Interviewer: The target is the flagellar protein FliT from a Verrucomicrobiota bacterium: MDERQKLLRLLCVLRDLASTESQALRKGAFSQIDRIQVEKESVRTQIDELETLSEGEVSRHAGDEDVKQIVAQIMQMDRESNEHLLREMDALKVEADNQSQARTNIRRVQGAYTKRLSPVNWEAYT

The starting design is a 92-residue minibinder: MIEIIEIIKKYLIININQRKMITDLLAKAIEDSKEIKELFDEGDFEGAIEKIEEVINFLAGYMSGEFKEDIEELKEKYEKLKKAYKELKEEE

In silico complex, binder last:
Amino acid sequence: MDERQKLLRLLCVLRDLASTESQALRKGAFSQIDRIQVEKESVRTQIDELETLSEGEVSRHAGDEDVKQIVAQIMQMDRESNEHLLREMDALKVEADNQSQARTNIRRVQGAYTKRLSPVNWEAYT
Amino acid sequence: MIEIIEIIKKYLIININQRKMITDLLAKAIEDSKEIKELFDEGDFEGAIEKIEEVINFLAGYMSGEFKEDIEELKEKYEKLKKAYKELKEEE
């Protein structure tokens, strides 16, 4: 298998990993996401090895339209995943801010004998 | 042209590190949210407030340049609530 074919196969693996990661992120499957990062590191190492063994021949394919297209697809999927993660982080911050405001009023809703308040809807995050 | 392979390799390093940090932060925030609910249910309001502050600080540090302003505001709210809780305990 020539070096171009090897590079394209490694990039296809990265594309598949990006797709699988997008799905895992939406499900909150964090252990699967951690395993995907290990697989990405393995692919990065294989690209380094391929470049070294080819003595720069892999770099000649940098202008290849198939290589450019796959890289663009990977980066676009990761950009969409980043946007989803940022929305999830914003939602958690808003919920934590709402809880902080509710705590400020604890003194007024606690009677002399009541030691517990009903928590707000944290279950959306569990 | 030679640069696209270097771009993808550098991109992977950044992407891998970002994913590890963000997913670790999200996993921690979810675990802490469960602990916050338990602390409220047990009546340990001071413990719940400390944990909420930790979650807010963790998330704010990665999300915006407003991190310092949010921390100062939260510290003020925390001290007011701590004082109110102490006053409530003394009234019992």

How does it sit?

Designer: Its first helix runs along FliT, with binder K9, N15 and R19 making polar contacts. The second lies against the target's stretch from M89 to Q110. All structures and binding changes here are computed predictions, not laboratory measurements.

Interviewer: Take the binder mutations M to Y at position 1 and N to K at position 15. M1 grazes target K68; N15 hydrogen-bonds to target K40 and D78. Weaker binding, or stronger?

Designer: Weaker, the prediction says. No reliable pose emerges, though lysine beside target K40 might be repelled. The starting design remains our template, the best so far.

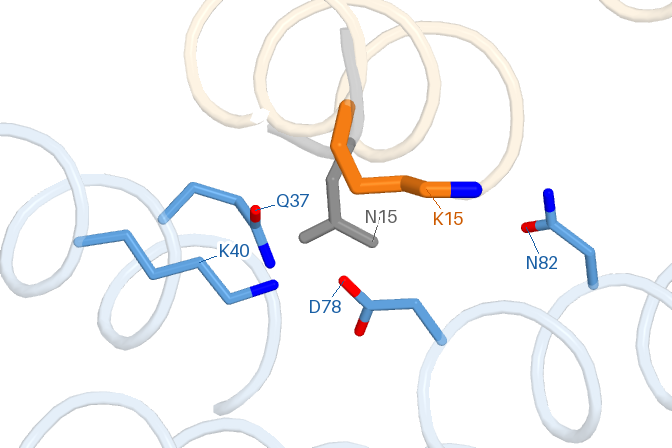
N to K at position 15 near target K40 and D78, with the old side chain gray, the new orange and target residues blue. In every panel, a dashed line is a polar contact in that particular model; only those that persist from model to model count as bonds in the text.

Interviewer: Do L to F at position 26 and K to R at position 37 make it stickier? L26 touches target F30 and M89; K37 brushes target P119.

Designer: No, about equally sticky in the model, so neither stays. The pose shifts, F26 keeps the same partners, and R37 finds no lasting one.

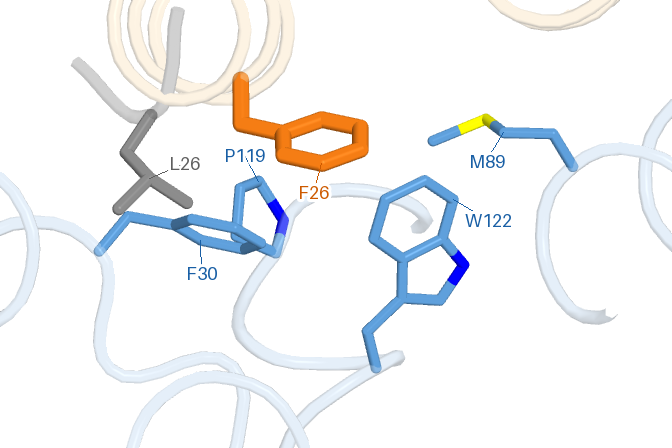
L to F at position 26 near target F30 and M89, with the old binder overlaid on the new pose.

Interviewer: True or false: L to F at position 26 alone, beside target F30 and M89, would favor binding.

Designer: False; predicted binding is essentially unaffected, and leucine stays. In a shifted pose, F26 meets target F30 and L92, apparently trading one hydrophobic contact for another.

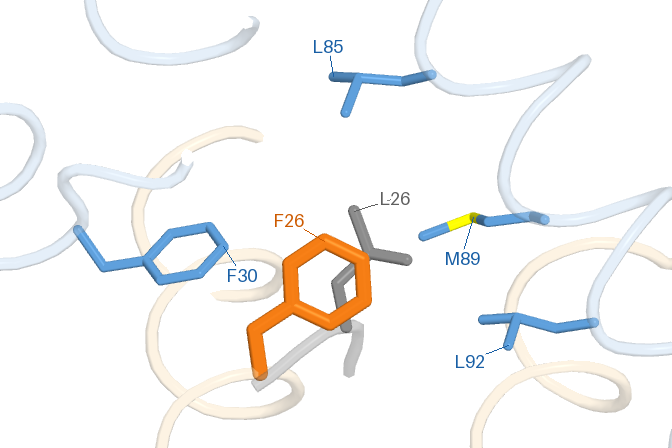
L to F at position 26 near target F30, M89 and L92.

Interviewer: L81 has no stable target contact. Would L to F at position 81 bind weaker or stronger?

Designer: Stronger, by prediction, and this becomes the template. F81 reaches target K68, V71, A72 and M75, probably because the larger ring spans a gap. Binder Y85 also gains a hydrogen bond to target E65.

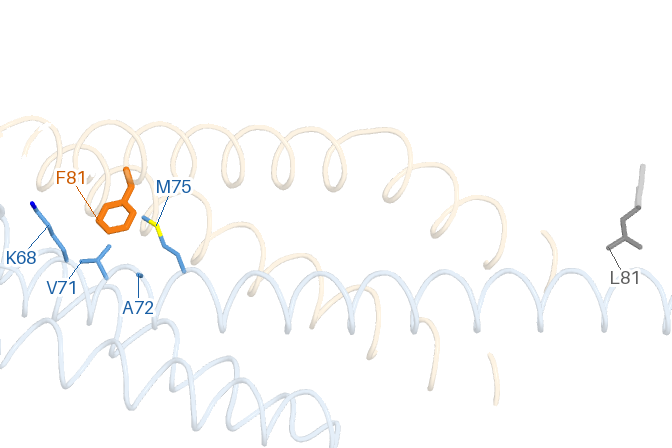
L to F at position 81 near target K68, V71, A72 and M75, with the old binder overlaid on the new pose.

Interviewer: Consider K to L at position 9 with L to Y at position 88. K9 forms salt bridges with target D48 and E51; L88 skims target G63. Stickier?

Designer: No, less sticky as modelled. The pose shifts and Y88 hydrogen-bonds to target A62's backbone. L9 touches target R44, I47 and D48 but cannot form salt bridges, a plausible cost.

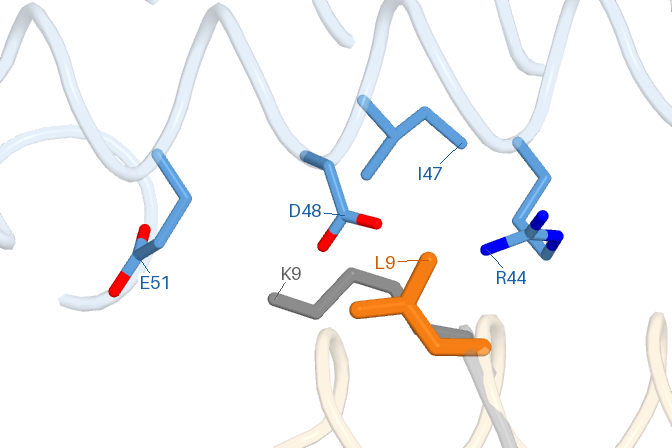
K to L at position 9 near target R44, I47, D48 and E51.

Interviewer: I13 rests on target R44, and I56 on target A96 and D97. True or false: I to K at position 13 with I to L at position 56 would favor binding.

Designer: False; the pair is predicted to disfavor it. The partners are unchanged, so contacts explain little, although K13 brings positive charge beside an arginine.

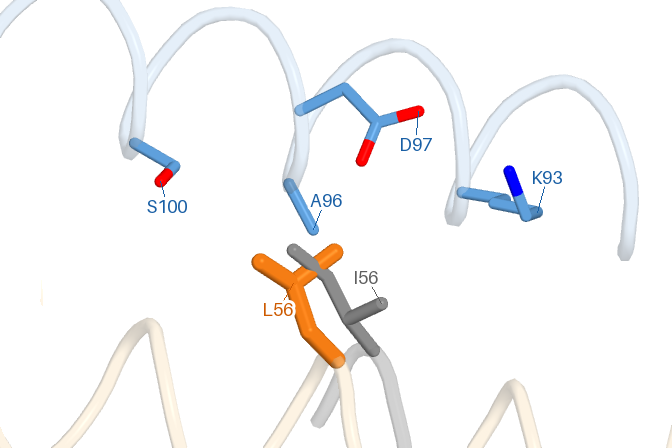
I to L at position 56 near target A96 and D97.

Interviewer: What about A to V at position 27 with I to E at position 36? A27 contacts target F30; I36 just reaches target Q99 and R103. Weaker or stronger?

Designer: Stronger is the prediction, and both join the template. E36 forms a salt bridge with target R103, while V27 may cover target F30 more fully. Either could be responsible.

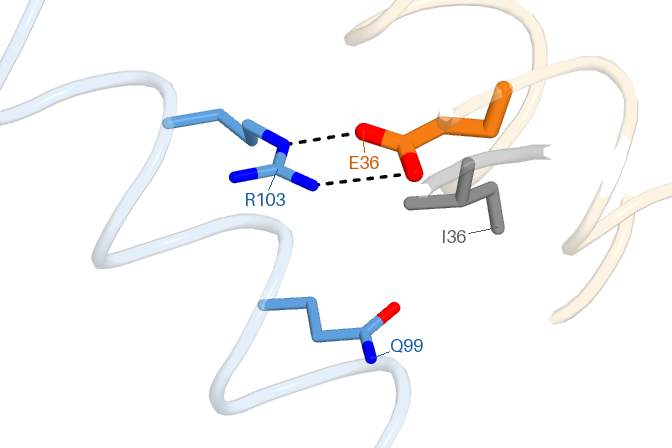
I to E at position 36 near target Q99 and R103.

Interviewer: Do I to M at position 56 and K to R at position 89 make it stickier? I56 lies against target K93, A96 and D97; K89 grazes target E65.

Designer: No, far less sticky by prediction. R89 gains a salt bridge with target E65, but M56 loses target K93. Perhaps isoleucine's shape fits best, though neither replacement at 56 comes alone.

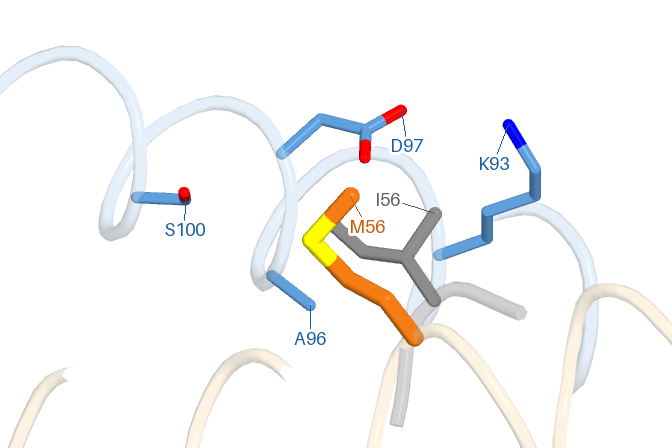
I to M at position 56 near target K93, A96 and D97.

Interviewer: E6 sits near like-charged target E51, and I22 touches target L85 and M89. True or false: E to K at position 6 with I to F at position 22 would favor binding.

Designer: False; computed binding falls sharply. K6 has no regular partner, and F22 retains only target L85. The ring may fit poorly, but the mutations aren't separated.

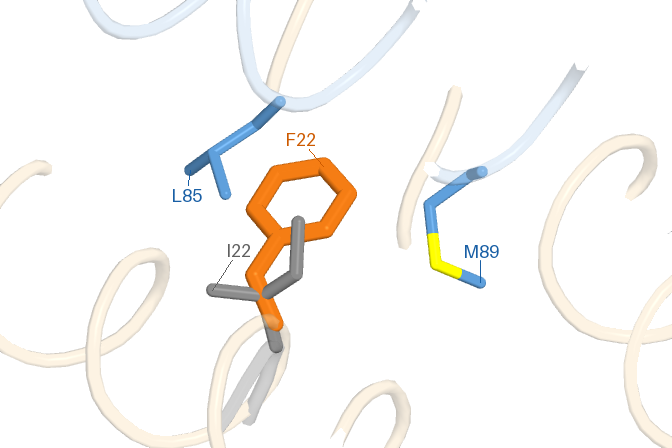
I to F at position 22 near target L85 and M89.

Interviewer: L88 now rests against target G63. Would L to Y at position 88 alone bind weaker or stronger?

Designer: Stronger, the model suggests, so it enters the template. Y88 keeps that contact and hydrogen-bonds to target R60's backbone, presumably through its hydroxyl. That casts suspicion on losing K9 in the earlier pair, although the template differs.

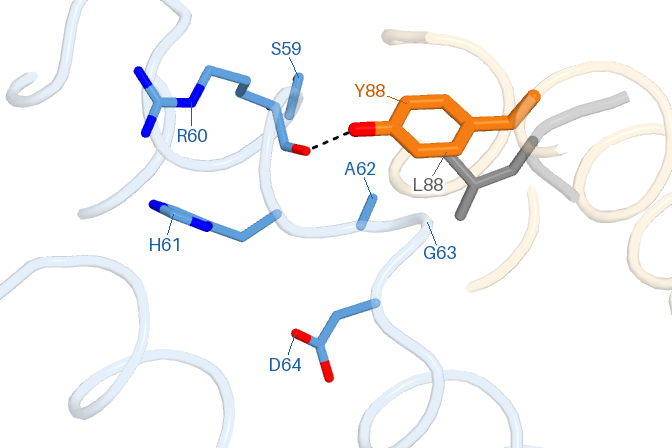
L to Y at position 88 near target R60 and G63.

Interviewer: Take K to L at position 9 with R to K at position 19. K9 pairs with target D48 and E51. R19 forms salt bridges with target E21 and D78, and hydrogen-bonds to target N82 and D78's backbone. Stickier?

Designer: No, predicted to be much less sticky. K19 keeps both salt bridges but neither hydrogen bond, and L9 gives up its charge pairs. Both losses may contribute.

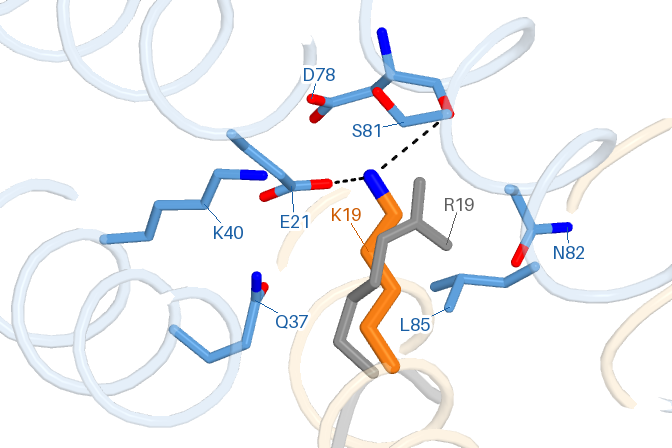
R to K at position 19 near target E21, D78 and N82.

Interviewer: True or false: R to H at position 19, within that same network, would favor binding.

Designer: False; it is expected to disfavor binding heavily. The pose is too uncertain to read, but histidine, shorter and mostly neutral, probably cannot span those partners.

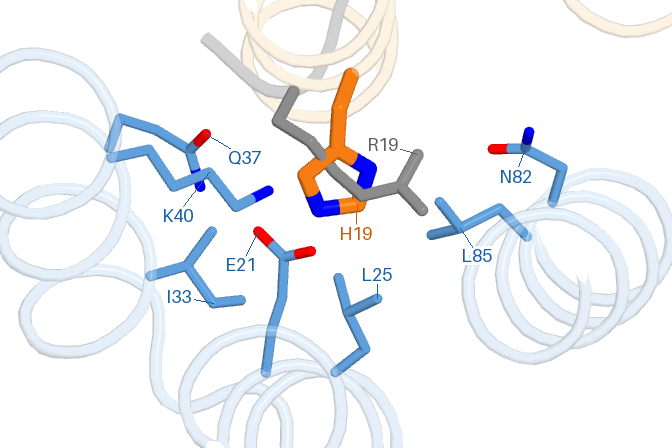
R to H at position 19 near target E21, Q37 and N82, with the variant overlaid on the earlier pose.

Interviewer: M63 nestles against target L86, M89 and D90. Would M to F at position 63 bind weaker or stronger?

Designer: Far weaker, as computed. F63 keeps only target M89, which binder Y62 stops touching. A rigid ring probably follows this surface less well than flexible methionine.

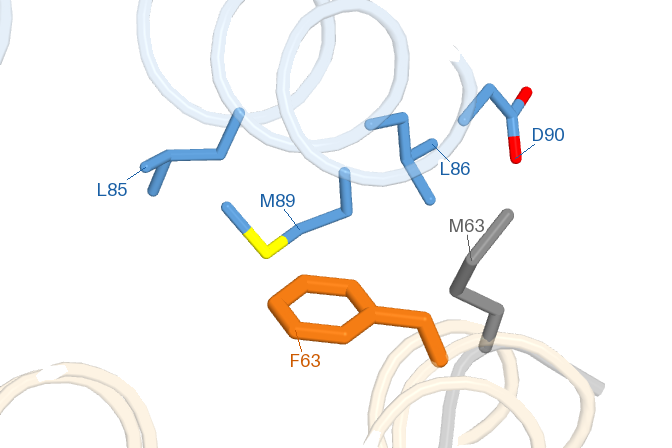
M to F at position 63 near target L86, M89 and D90.

Interviewer: Does R to K at position 19 with E to S at position 92 make it stickier? R19 holds its polar network; E92, at the binder's tip, has no settled contact.

Designer: No, far less sticky in the prediction. S92 stays free. K19 loses the salt bridge to target E21 and the bond to target D78's backbone, making it the likelier cause.

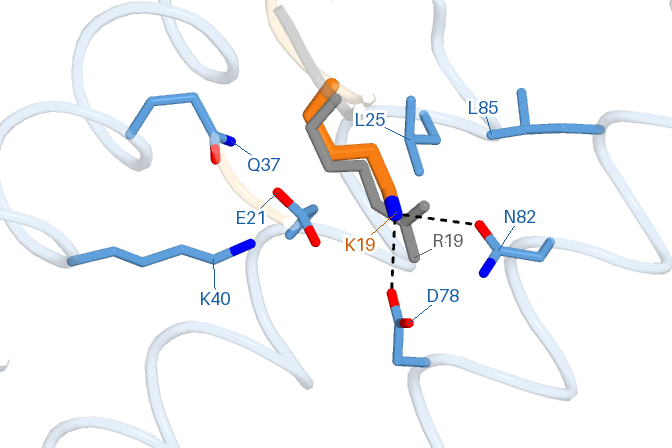
R to K at position 19 near target E21, L25 and D78.

Interviewer: K20 leans on target Q37 and forms a salt bridge with target E41. True or false: K to R at position 20 would favor binding.

Designer: False; modelled binding weakens. R20 still touches target Q37, but the salt bridge is gone. The charge is the same, so arginine's bulkier tip may sit less well here.

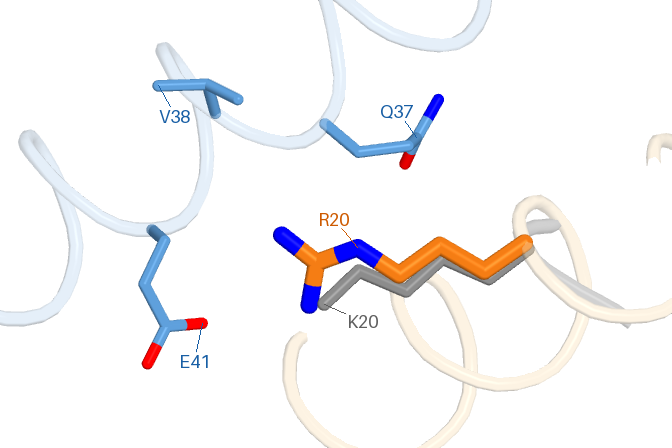
K to R at position 20 near target Q37 and E41.

Interviewer: R19 links target E21, D78 and N82. Would R to K at position 19 alone bind weaker or stronger?

Designer: Much weaker, by prediction. K19 keeps its links to target E21 and N82 but loses D78. Every K19 variant lacks the backbone bond, yet the position 26 variants lose it with little predicted effect. I infer that arginine's broad, forked tip matters by holding several partners at once.

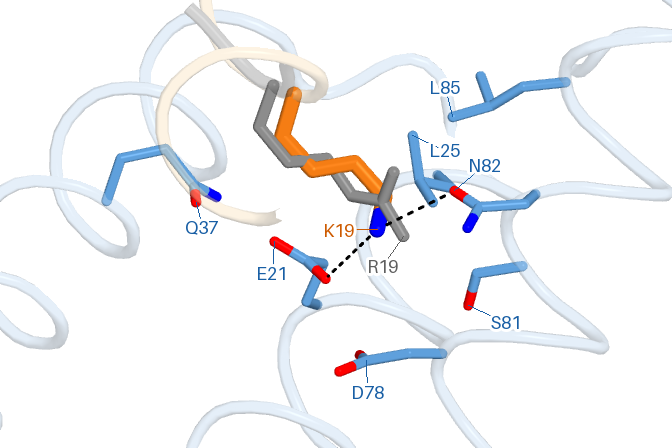
R to K at position 19 near target E21, D78 and N82.

Interviewer: Which design comes out best overall?

Designer: The one carrying A to V at position 27, I to E at position 36, L to F at position 81 and L to Y at position 88. It is predicted to bind far better than the start: MIEIIEIIKKYLIININQRKMITDLLVKAIEDSKEEKELFDEGDFEGAIEKIEEVINFLAGYMSGEFKEDIEELKEKYEKFKKAYKEYKEEE

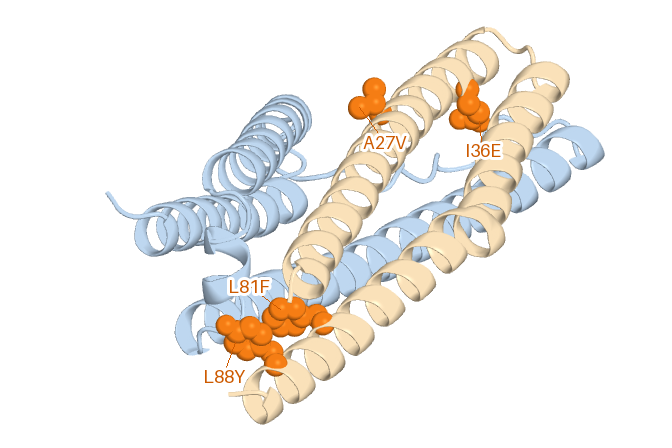
The final complex, with the target pale blue, the binder pale orange and the side chains that differ from the start as orange spheres.

Interviewer: So what does FliT want from a binder?

Designer: Along the first helix, the predictions favor closely matched polar side chains: above all arginine at 19 for target E21, D78 and N82, and lysine at 20 for target E41. Paired mutations also point, less firmly, to lysine at 9, asparagine at 15, valine at 27 against target F30, and glutamate at 36 facing target R103.

On the second helix, they favor flexible methionine at 63, phenylalanine at 81 reaching target K68 and V71, and tyrosine at 88 bonding to the target's backbone. Isoleucine looks worth keeping at 13, 22 and 56, though none changes alone. They argue against giving up the first helix's salt bridges, putting rings at 63 or possibly 22, and treating lysine and arginine as interchangeable.